# Tuning a minibinder against a nucleotidyltransferase domain protein

The target is a nucleotidyltransferase domain protein from Lentisphaerae bacterium ADurb.BinA184.

Target sequence: MSQMLNERDIQEIVRRIVEVADPERIILFGSYANGTATEDSDVDLLVVTEALVGPREETVRVRRALDPFRVGFDLILCSTEDFEVRRQAKWHIVYEADKTGRLLYDRRGIQPTGAQRVA

Starting binder: GPEIYVDAESAYRRLRRMGYTDEEIRRLARMLGYNPDDEEDRREVRRLMAMYSPAFREEILRELR

Modelled complex:
Amino acid sequence: MSQMLNERDIQEIVRRIVEVADPERIILFGSYANGTATEDSDVDLLVVTEALVGPREETVRVRRALDPFRVGFDLILCSTEDFEVRRQAKWHIVYEADKTGRLLYDRRGIQPTGAQRVA
Amino acid sequence: GPEIYVDAESAYRRLRRMGYTDEEIRRLARMLGYNPDDEEDRREVRRLMAMYSPAFREEILRELR
Repeated sequence: MSQMLNERDIQEIVRRIVEVADPERIILFGSYANGTATEDSDVDLLVVTEALVGPREETVRVRRALDPFRVGFDLILCSTEDFEVRRQAKWHIVYEADKTGRLLYDRRGIQPTGAQRVA
Repeated sequence: GPEIYVDAESAYRRLRRMGYTDEEIRRLARMLGYNPDDEEDRREVRRLMAMYSPAFREEILRELR
């Protein structure tokens, strides 16, 4: 029987994506982020890169890096510029990921509170 | 310019999970200027719709009626 991903799995997923795509940000959203995931749930990931050059090829590389995991991945890749535009667009999936998702990785290490941000 | 990408596998699974039927995809294809009988065009329609939240489905389907 397959099991749901645990936190160790999530950290390994992040490590693998960072290695092949060098993203600015990885956001987990959907059922895994809101606590409603089941064994049949896909893992919804938004991967934000500074420049999205060759997005089809980049997606193939990410999927291959995640092959060892026995769950379905729903991958959305976007540029940082598009992320900033679309995070304001109520119906867009980037808005949903930004507002309700869980930040798994930030290249700059920025904390979520402005009071603690150093630059 | 700005770009977002959802591959065919992700798009297909997301739209099925959102409740889109093959017939609805074909109707959307016609509305959007795609060929509803062309598999590649249907894939593109699925990719476009996968970029929107599930709540948007009710809004766009209302326009198809």

All structures and binding outcomes here come from computational prediction, not measurement.

## 1. Position 10

Swapping the binder's serine 10 to methionine is predicted to destabilize the complex. Ser10, in helix 1, hydrogen bonds to the target's Arg63 and Leu75 backbone while resting against Asp74. The mutant has no reliable docked position, plausibly because methionine lacks the hydroxyl and needs more room. The starting design remains the incumbent.

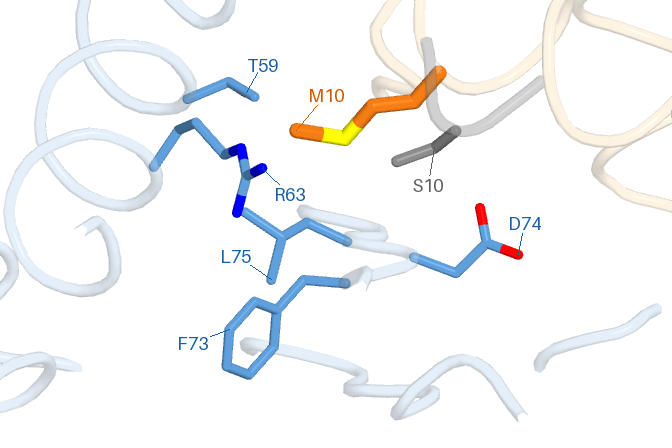
Serine 10 to methionine near target Arg63, Asp74 and Leu75, with the old side chain gray, the new one orange and target residues blue. Here and below, any dashes link polar atoms that lie close in one sampled model; the text counts only contacts that most of the models share.

## 2. Position 55

Alanine 55 to leucine leaves predicted binding about the same. In helix 4, Ala55 only grazes the target's Trp91, whereas leucine reaches target Glu96. Neighboring binder residues pick up packing on the target's Trp91 and Tyr95, but binder Arg17 loses its salt bridge to target Asp42. These changes may cancel, and the incumbent stays.

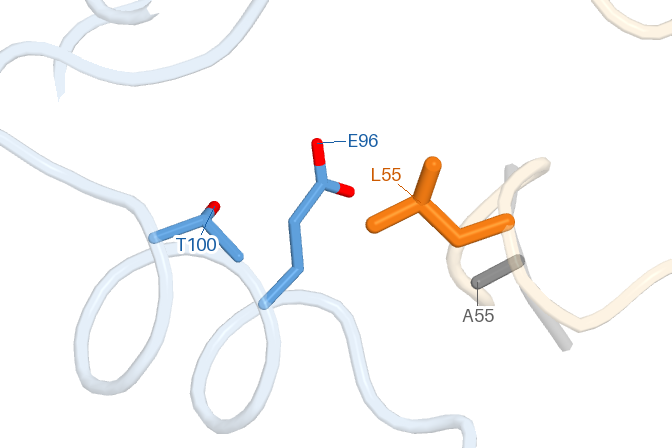
Alanine 55 to leucine near target Glu96 and Thr100, with the old binder overlaid on the new pose.

## 3. Position 14

With arginine 14 to phenylalanine, the modelled interface improves. This helix 1 arginine forms a salt bridge with the target's Asp44 and lies against Asp74 and Ile93. Phenylalanine gives up the bridge and packs on Asp74 and Ile76, while binder Arg13 gains a hydrogen bond to the target's Phe73 backbone. Covering the nonpolar Ile76 may be worth more than the lost charge pair. This mutant becomes the incumbent.

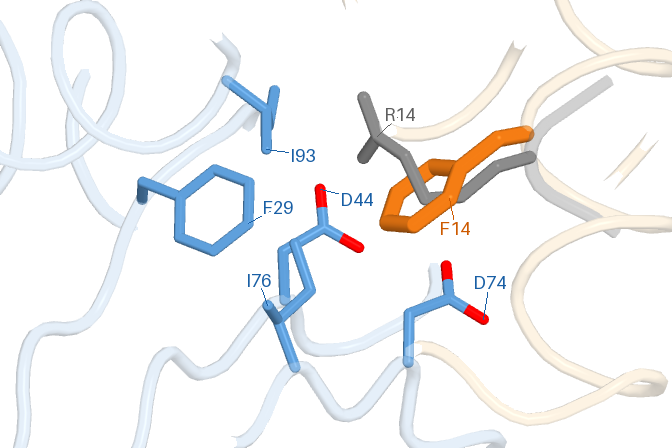
Arginine 14 to phenylalanine among target Phe29, Asp44, Asp74, Ile76 and Ile93.

## 4. Positions 3 and 5

Glutamate 3 to glutamine with tyrosine 5 to alanine is expected to hurt badly. Both sit in the binder's N-terminal loop. Glu3 hardly engages the target, but Tyr5 packs on its Pro55, Arg56 and Thr59 and makes a backbone hydrogen bond with Leu77. No dependable pose remains. Losing the ring is the likelier cause, though neither swap is tested alone, and both are dropped.

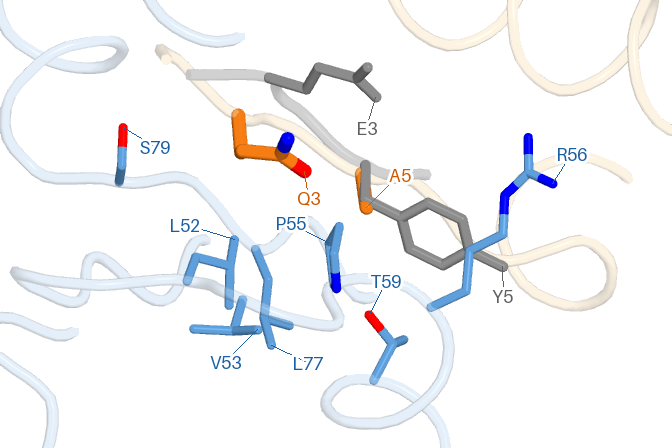
Tyrosine 5 to alanine and glutamate 3 to glutamine, with target Pro55, Arg56, Thr59, Leu77 and Ser79.

## 5. Positions 4 and 56

A mutant combining isoleucine 4 to leucine and phenylalanine 56 to leucine is predicted to bind far more weakly. The loop residue Ile4 lies on the target's Ile76 and Cys78, and Phe56 in helix 4 brushes target Trp91. The mutant cannot be placed with confidence. Both swaps keep hydrophobic character, so shape may matter, but the contacts do not say which is responsible. The incumbent holds.

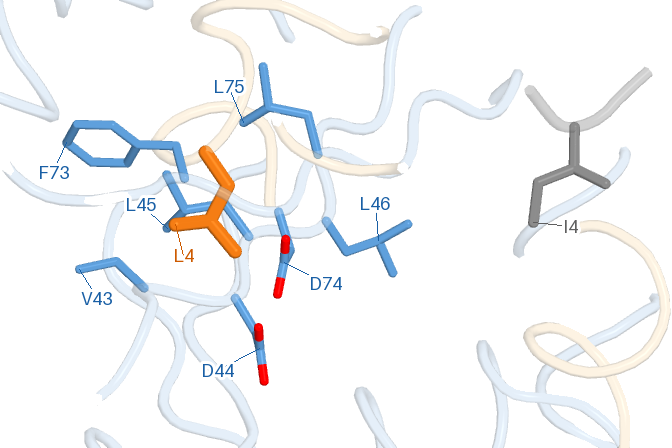
Isoleucine 4 to leucine, with the mutant overlaid on the earlier pose and target Asp44, Leu46, Asp74 and Leu75 drawn.

## 6. Positions 4 and 51

Isoleucine 4 to valine plus methionine 51 to glutamine is predicted to stabilize the complex. Val4 keeps the contact with target Cys78 and trades Ile76 for His92 and Val94. In helix 3, Gln51 retains methionine's backbone hydrogen bond to target Ile93, and binder Phe14 now also reaches target Phe29. A compact, branched valine may let the loop settle better, although the credit belongs to the pair. Both swaps carry forward.

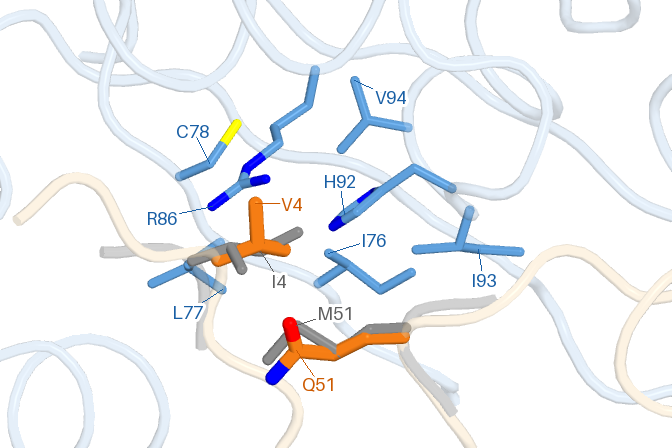
Isoleucine 4 to valine and methionine 51 to glutamine, with target Ile76, Cys78, His92, Ile93 and Val94.

## 7. Positions 51 and 52

The modelled interface deteriorates sharply with glutamine 51 to valine and tyrosine 52 to phenylalanine. In the incumbent, Gln51 bonds through its backbone to target Ile93, and the loop residue Tyr52 leans on target Trp91. The mutant finds no convincing pose. Valine branches close to the backbone and could distort the end of helix 3, but the missing tyrosine hydroxyl is also a candidate. Neither swap is kept.

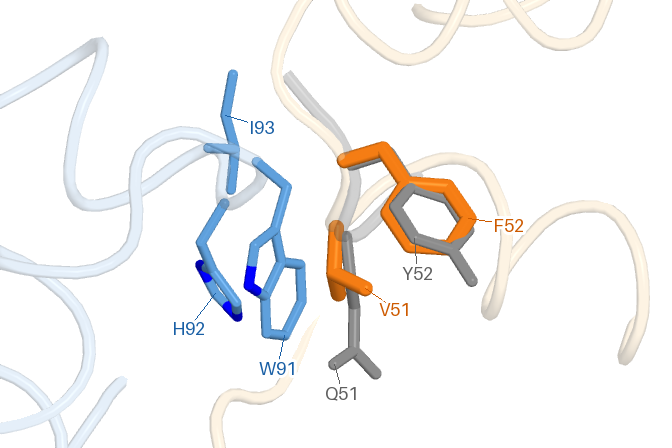
Glutamine 51 to valine and tyrosine 52 to phenylalanine beside target Trp91, His92 and Ile93.

## 8. Positions 5 and 9

Together, tyrosine 5 to aspartate and glutamate 9 to glutamine are predicted to diminish binding greatly. Aspartate cannot cover the target's Pro55, Arg56 and Thr59 as the ring does, and glutamine lacks the charge for the salt bridge from helix 1 to target Arg63. Either loss could explain why the docking becomes uncertain. The incumbent is unchanged.

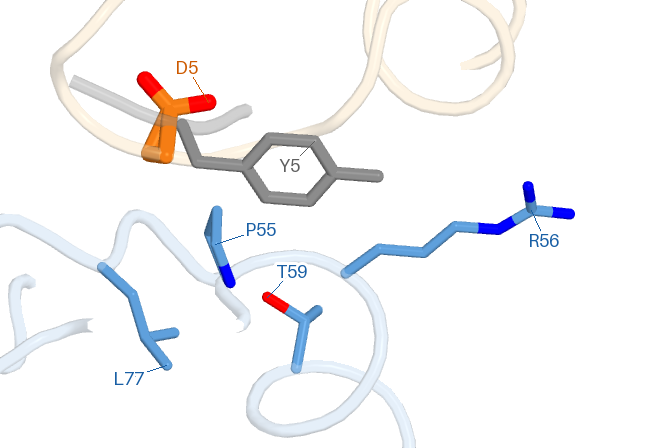
Tyrosine 5 to aspartate near target Pro55, Arg56, Thr59 and Leu77.

## 9. Position 10

Serine 10 to threonine is expected to help. Threonine preserves the hydrogen bonds to the target's Arg63 and Leu75 backbone, along with the packing on Asp74. No new partner explains the gain, though the extra methyl may fill space or steady the hydroxyl. Set beside methionine, this suggests a site for small hydrogen-bonding side chains. The mutant takes over as incumbent.

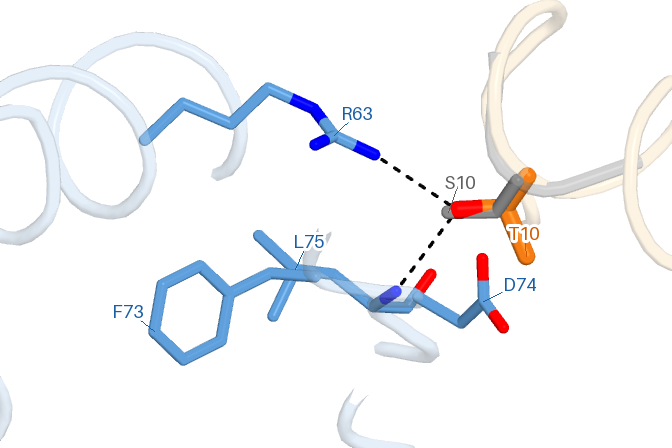
Serine 10 to threonine with target Arg63, Phe73, Asp74 and Leu75.

## 10. Position 54

Changing proline 54 to serine is predicted to weaken binding. Pro54, at the start of helix 4, packs on target Glu96, which serine scarcely reaches. Binder Ser53 gains a hydrogen bond to the target's Trp91 backbone, but binder Val4 loses its packing on target Val94, as does Glu9 on target Arg63. Proline's rigid ring probably supplies both surface and a well-set turn, and it stays.

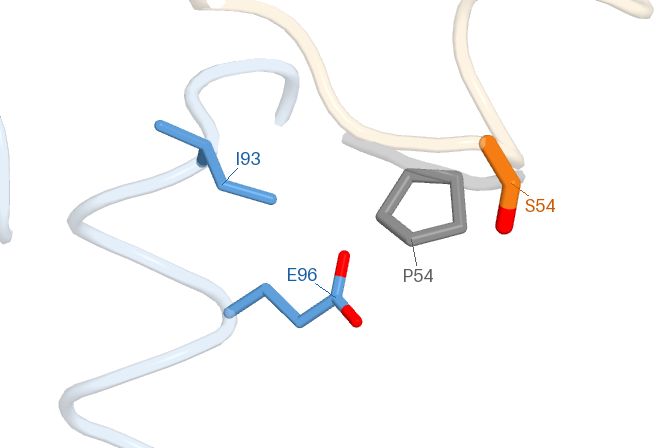
Proline 54 to serine near target Ile93 and Glu96.

## 11. Position 52

On its own, tyrosine 52 to phenylalanine makes little difference to the modelled complex. Tyr52 now only skims the target's Trp91, His92 and Ile93, while phenylalanine packs on Trp91. The hydroxyl looks dispensable, which points toward Val51 as the trouble in mutant 7, although the background has since changed. The incumbent keeps its tyrosine.

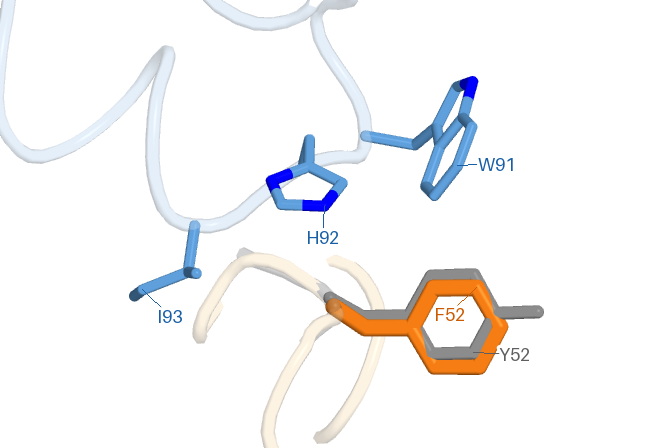
Tyrosine 52 to phenylalanine beside target Trp91, His92 and Ile93.

## 12. Positions 5 and 9

Tyrosine 5 to arginine with glutamate 9 to aspartate is predicted to destabilize the complex severely. Arginine would bring a positive charge close to target Arg56 in place of the ring's packing, and the shorter aspartate may struggle to reach target Arg63. With no trustworthy pose and two swaps at once, both explanations remain guesses. The incumbent stands.

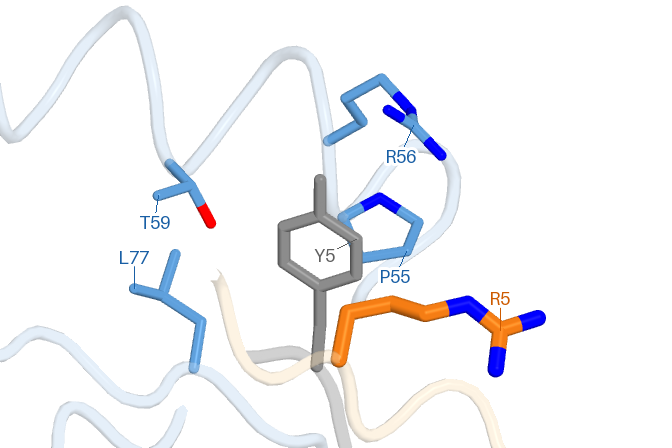
Tyrosine 5 to arginine near target Pro55, Arg56, Thr59 and Leu77.

## 13. Positions 51 and 58

The mutant carrying glutamine 51 to leucine and glutamate 58 to arginine is predicted to bind more tightly. Leu51 keeps the backbone hydrogen bond to target Ile93, and position 58, in helix 4, has no lasting target contact before or after. The contacts therefore leave the gain unexplained. Leucine's liking for helices or the shift in charge could contribute. Both swaps join the incumbent.

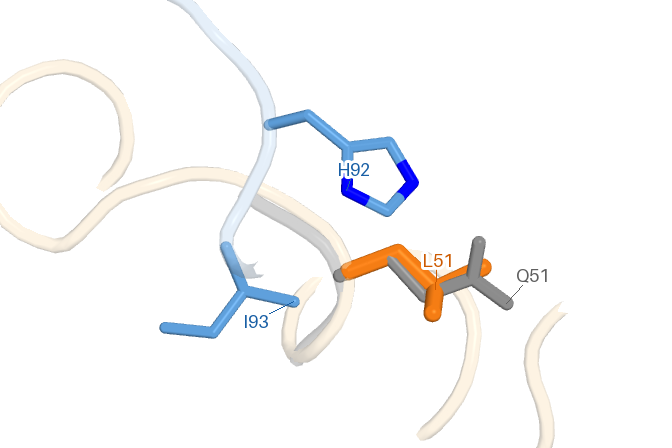
Glutamine 51 to leucine next to target His92 and Ile93.

## 14. Position 50

Alanine 50 to proline is expected to hurt a great deal. Ala50 has only a glancing contact with target Ile93, and proline likewise just grazes Ile76 and Ile93. Elsewhere, binder Phe14 loses target Phe29, although binder Leu51 gains target His92. Proline has no backbone NH, so it likely disturbs helix 3 right beside the bond made by Leu51. Alanine is retained.

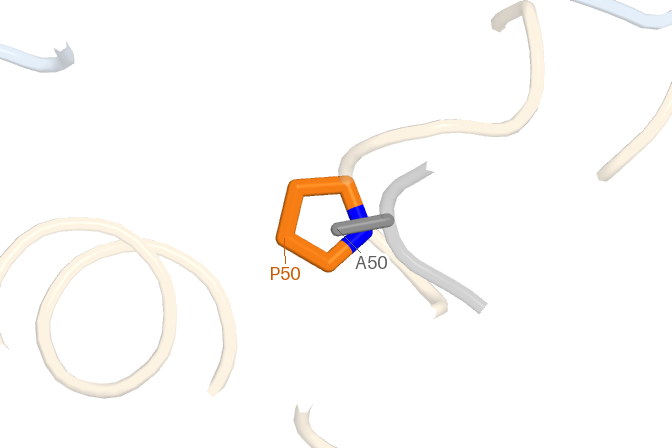
Alanine 50 to proline, with no target residue near enough to be drawn.

## 15. Positions 3 and 53

Predicted binding diminishes steeply with glutamate 3 to glutamine and serine 53 to glutamate. Glu3 lies against the like-charged target Asp82, so neutralizing it looks harmless on paper. The loop residue Ser53 packs on target Trp91 and bonds to it backbone to backbone, an arrangement a bulkier, charged residue could upset. The mutant has no secure pose, but Gln3 also appears in mutant 4 and cannot be cleared. Both swaps are discarded.

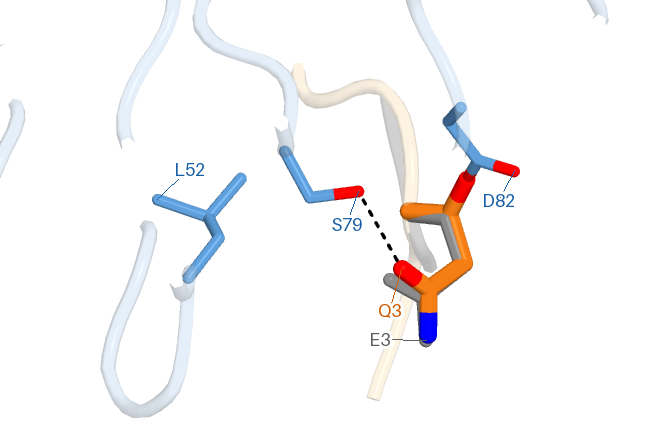
Glutamate 3 to glutamine near target Leu52, Ser79 and Asp82.

## 16. Positions 13 and 14

With arginine 13 to alanine and phenylalanine 14 to isoleucine, the modelled interface deteriorates. Arg13 forms salt bridges with the target's Asp42 and Asp74 and a hydrogen bond to its Phe73 backbone, while Phe14 covers Phe29, Asp74 and Ile76. The smaller replacements make only faint contact with the aspartates. Helix 1 thus loses both charge pairing and packing, in unknown shares, and the incumbent remains.

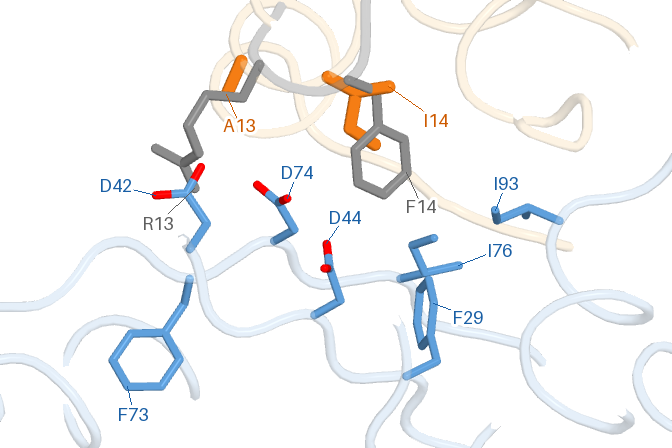
Arginine 13 to alanine and phenylalanine 14 to isoleucine, with target Phe29, Asp42, Phe73, Asp74 and Ile76.

## 17. Positions 7 and 13

Aspartate 7 to glycine plus arginine 13 to glutamate is predicted to bind much more weakly. Asp7, just before helix 1, rests on target Thr59 and forms a salt bridge with Arg63. Glycine removes that side chain, and Glu13 would face the target's Asp42 and Asp74 with a repelling charge. Either could account for the lack of a credible pose, and neither is adopted.

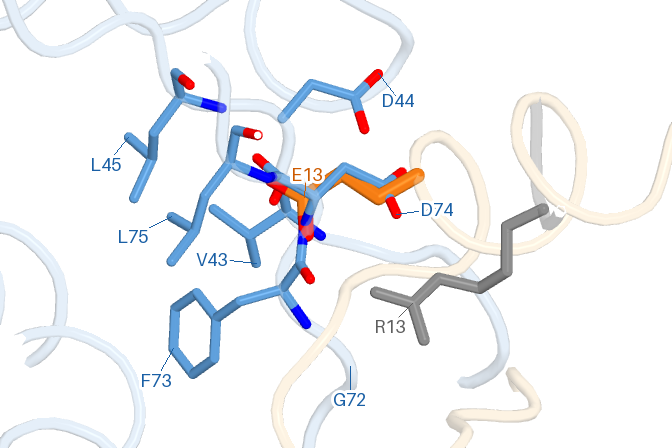
Arginine 13 to glutamate, with the mutant overlaid on the earlier pose and target Asp44, Gly72, Phe73 and Asp74 drawn.

## What this target wants

The best design is mutant 13, which has a confident modelled interface and is predicted to bind far more tightly than the start. It differs from that sequence by Val4, Thr10, Phe14, Leu51 and Arg58.

Final binder: GPEVYVDAETAYRFLRRMGYTDEEIRRLARMLGYNPDDEEDRREVRRLMALYSPAFRREILRELR

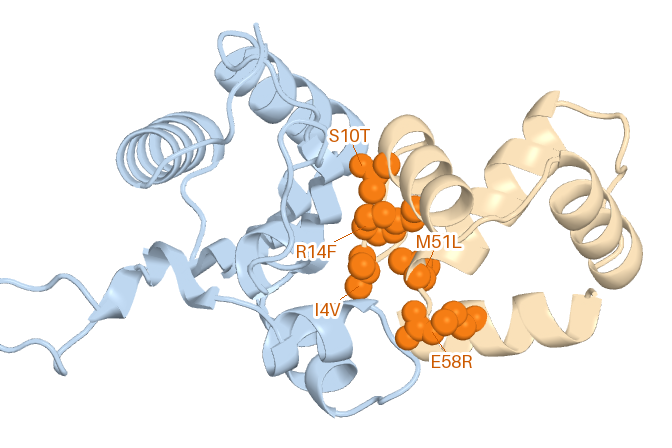
The final complex, with the target pale blue, the binder pale orange and side chains that differ from the start shown as orange spheres.

In the binder's N-terminal loop, the predictions favor a compact hydrophobe at 4, against target Cys78, His92 and Val94, and tyrosine at 5, against Pro55, Arg56 and Thr59. Every replacement of Tyr5 fares badly, though always alongside another swap.

Around helix 1, they favor acidic residues at 7 and 9 for target Arg63, and arginines at 13 and 17 for the patch of Asp42, Asp44 and Asp74. That advice rests on contacts and paired swaps. Single swaps give firmer support to a small hydroxyl side chain at 10, preferably threonine, and to phenylalanine at 14, over target Phe29 and Ile76.

Further along, the favored designs keep backbone bonds from binder positions 51 and 53 to target Ile93 and Trp91, with leucine at 51, either tyrosine or phenylalanine at 52, serine at 53 and proline at 54. The predictions argue against methionine at 10, proline at 50 and serine at 54, and more tentatively against valine at 51, glutamate at 53 and a negative charge facing the target's aspartates.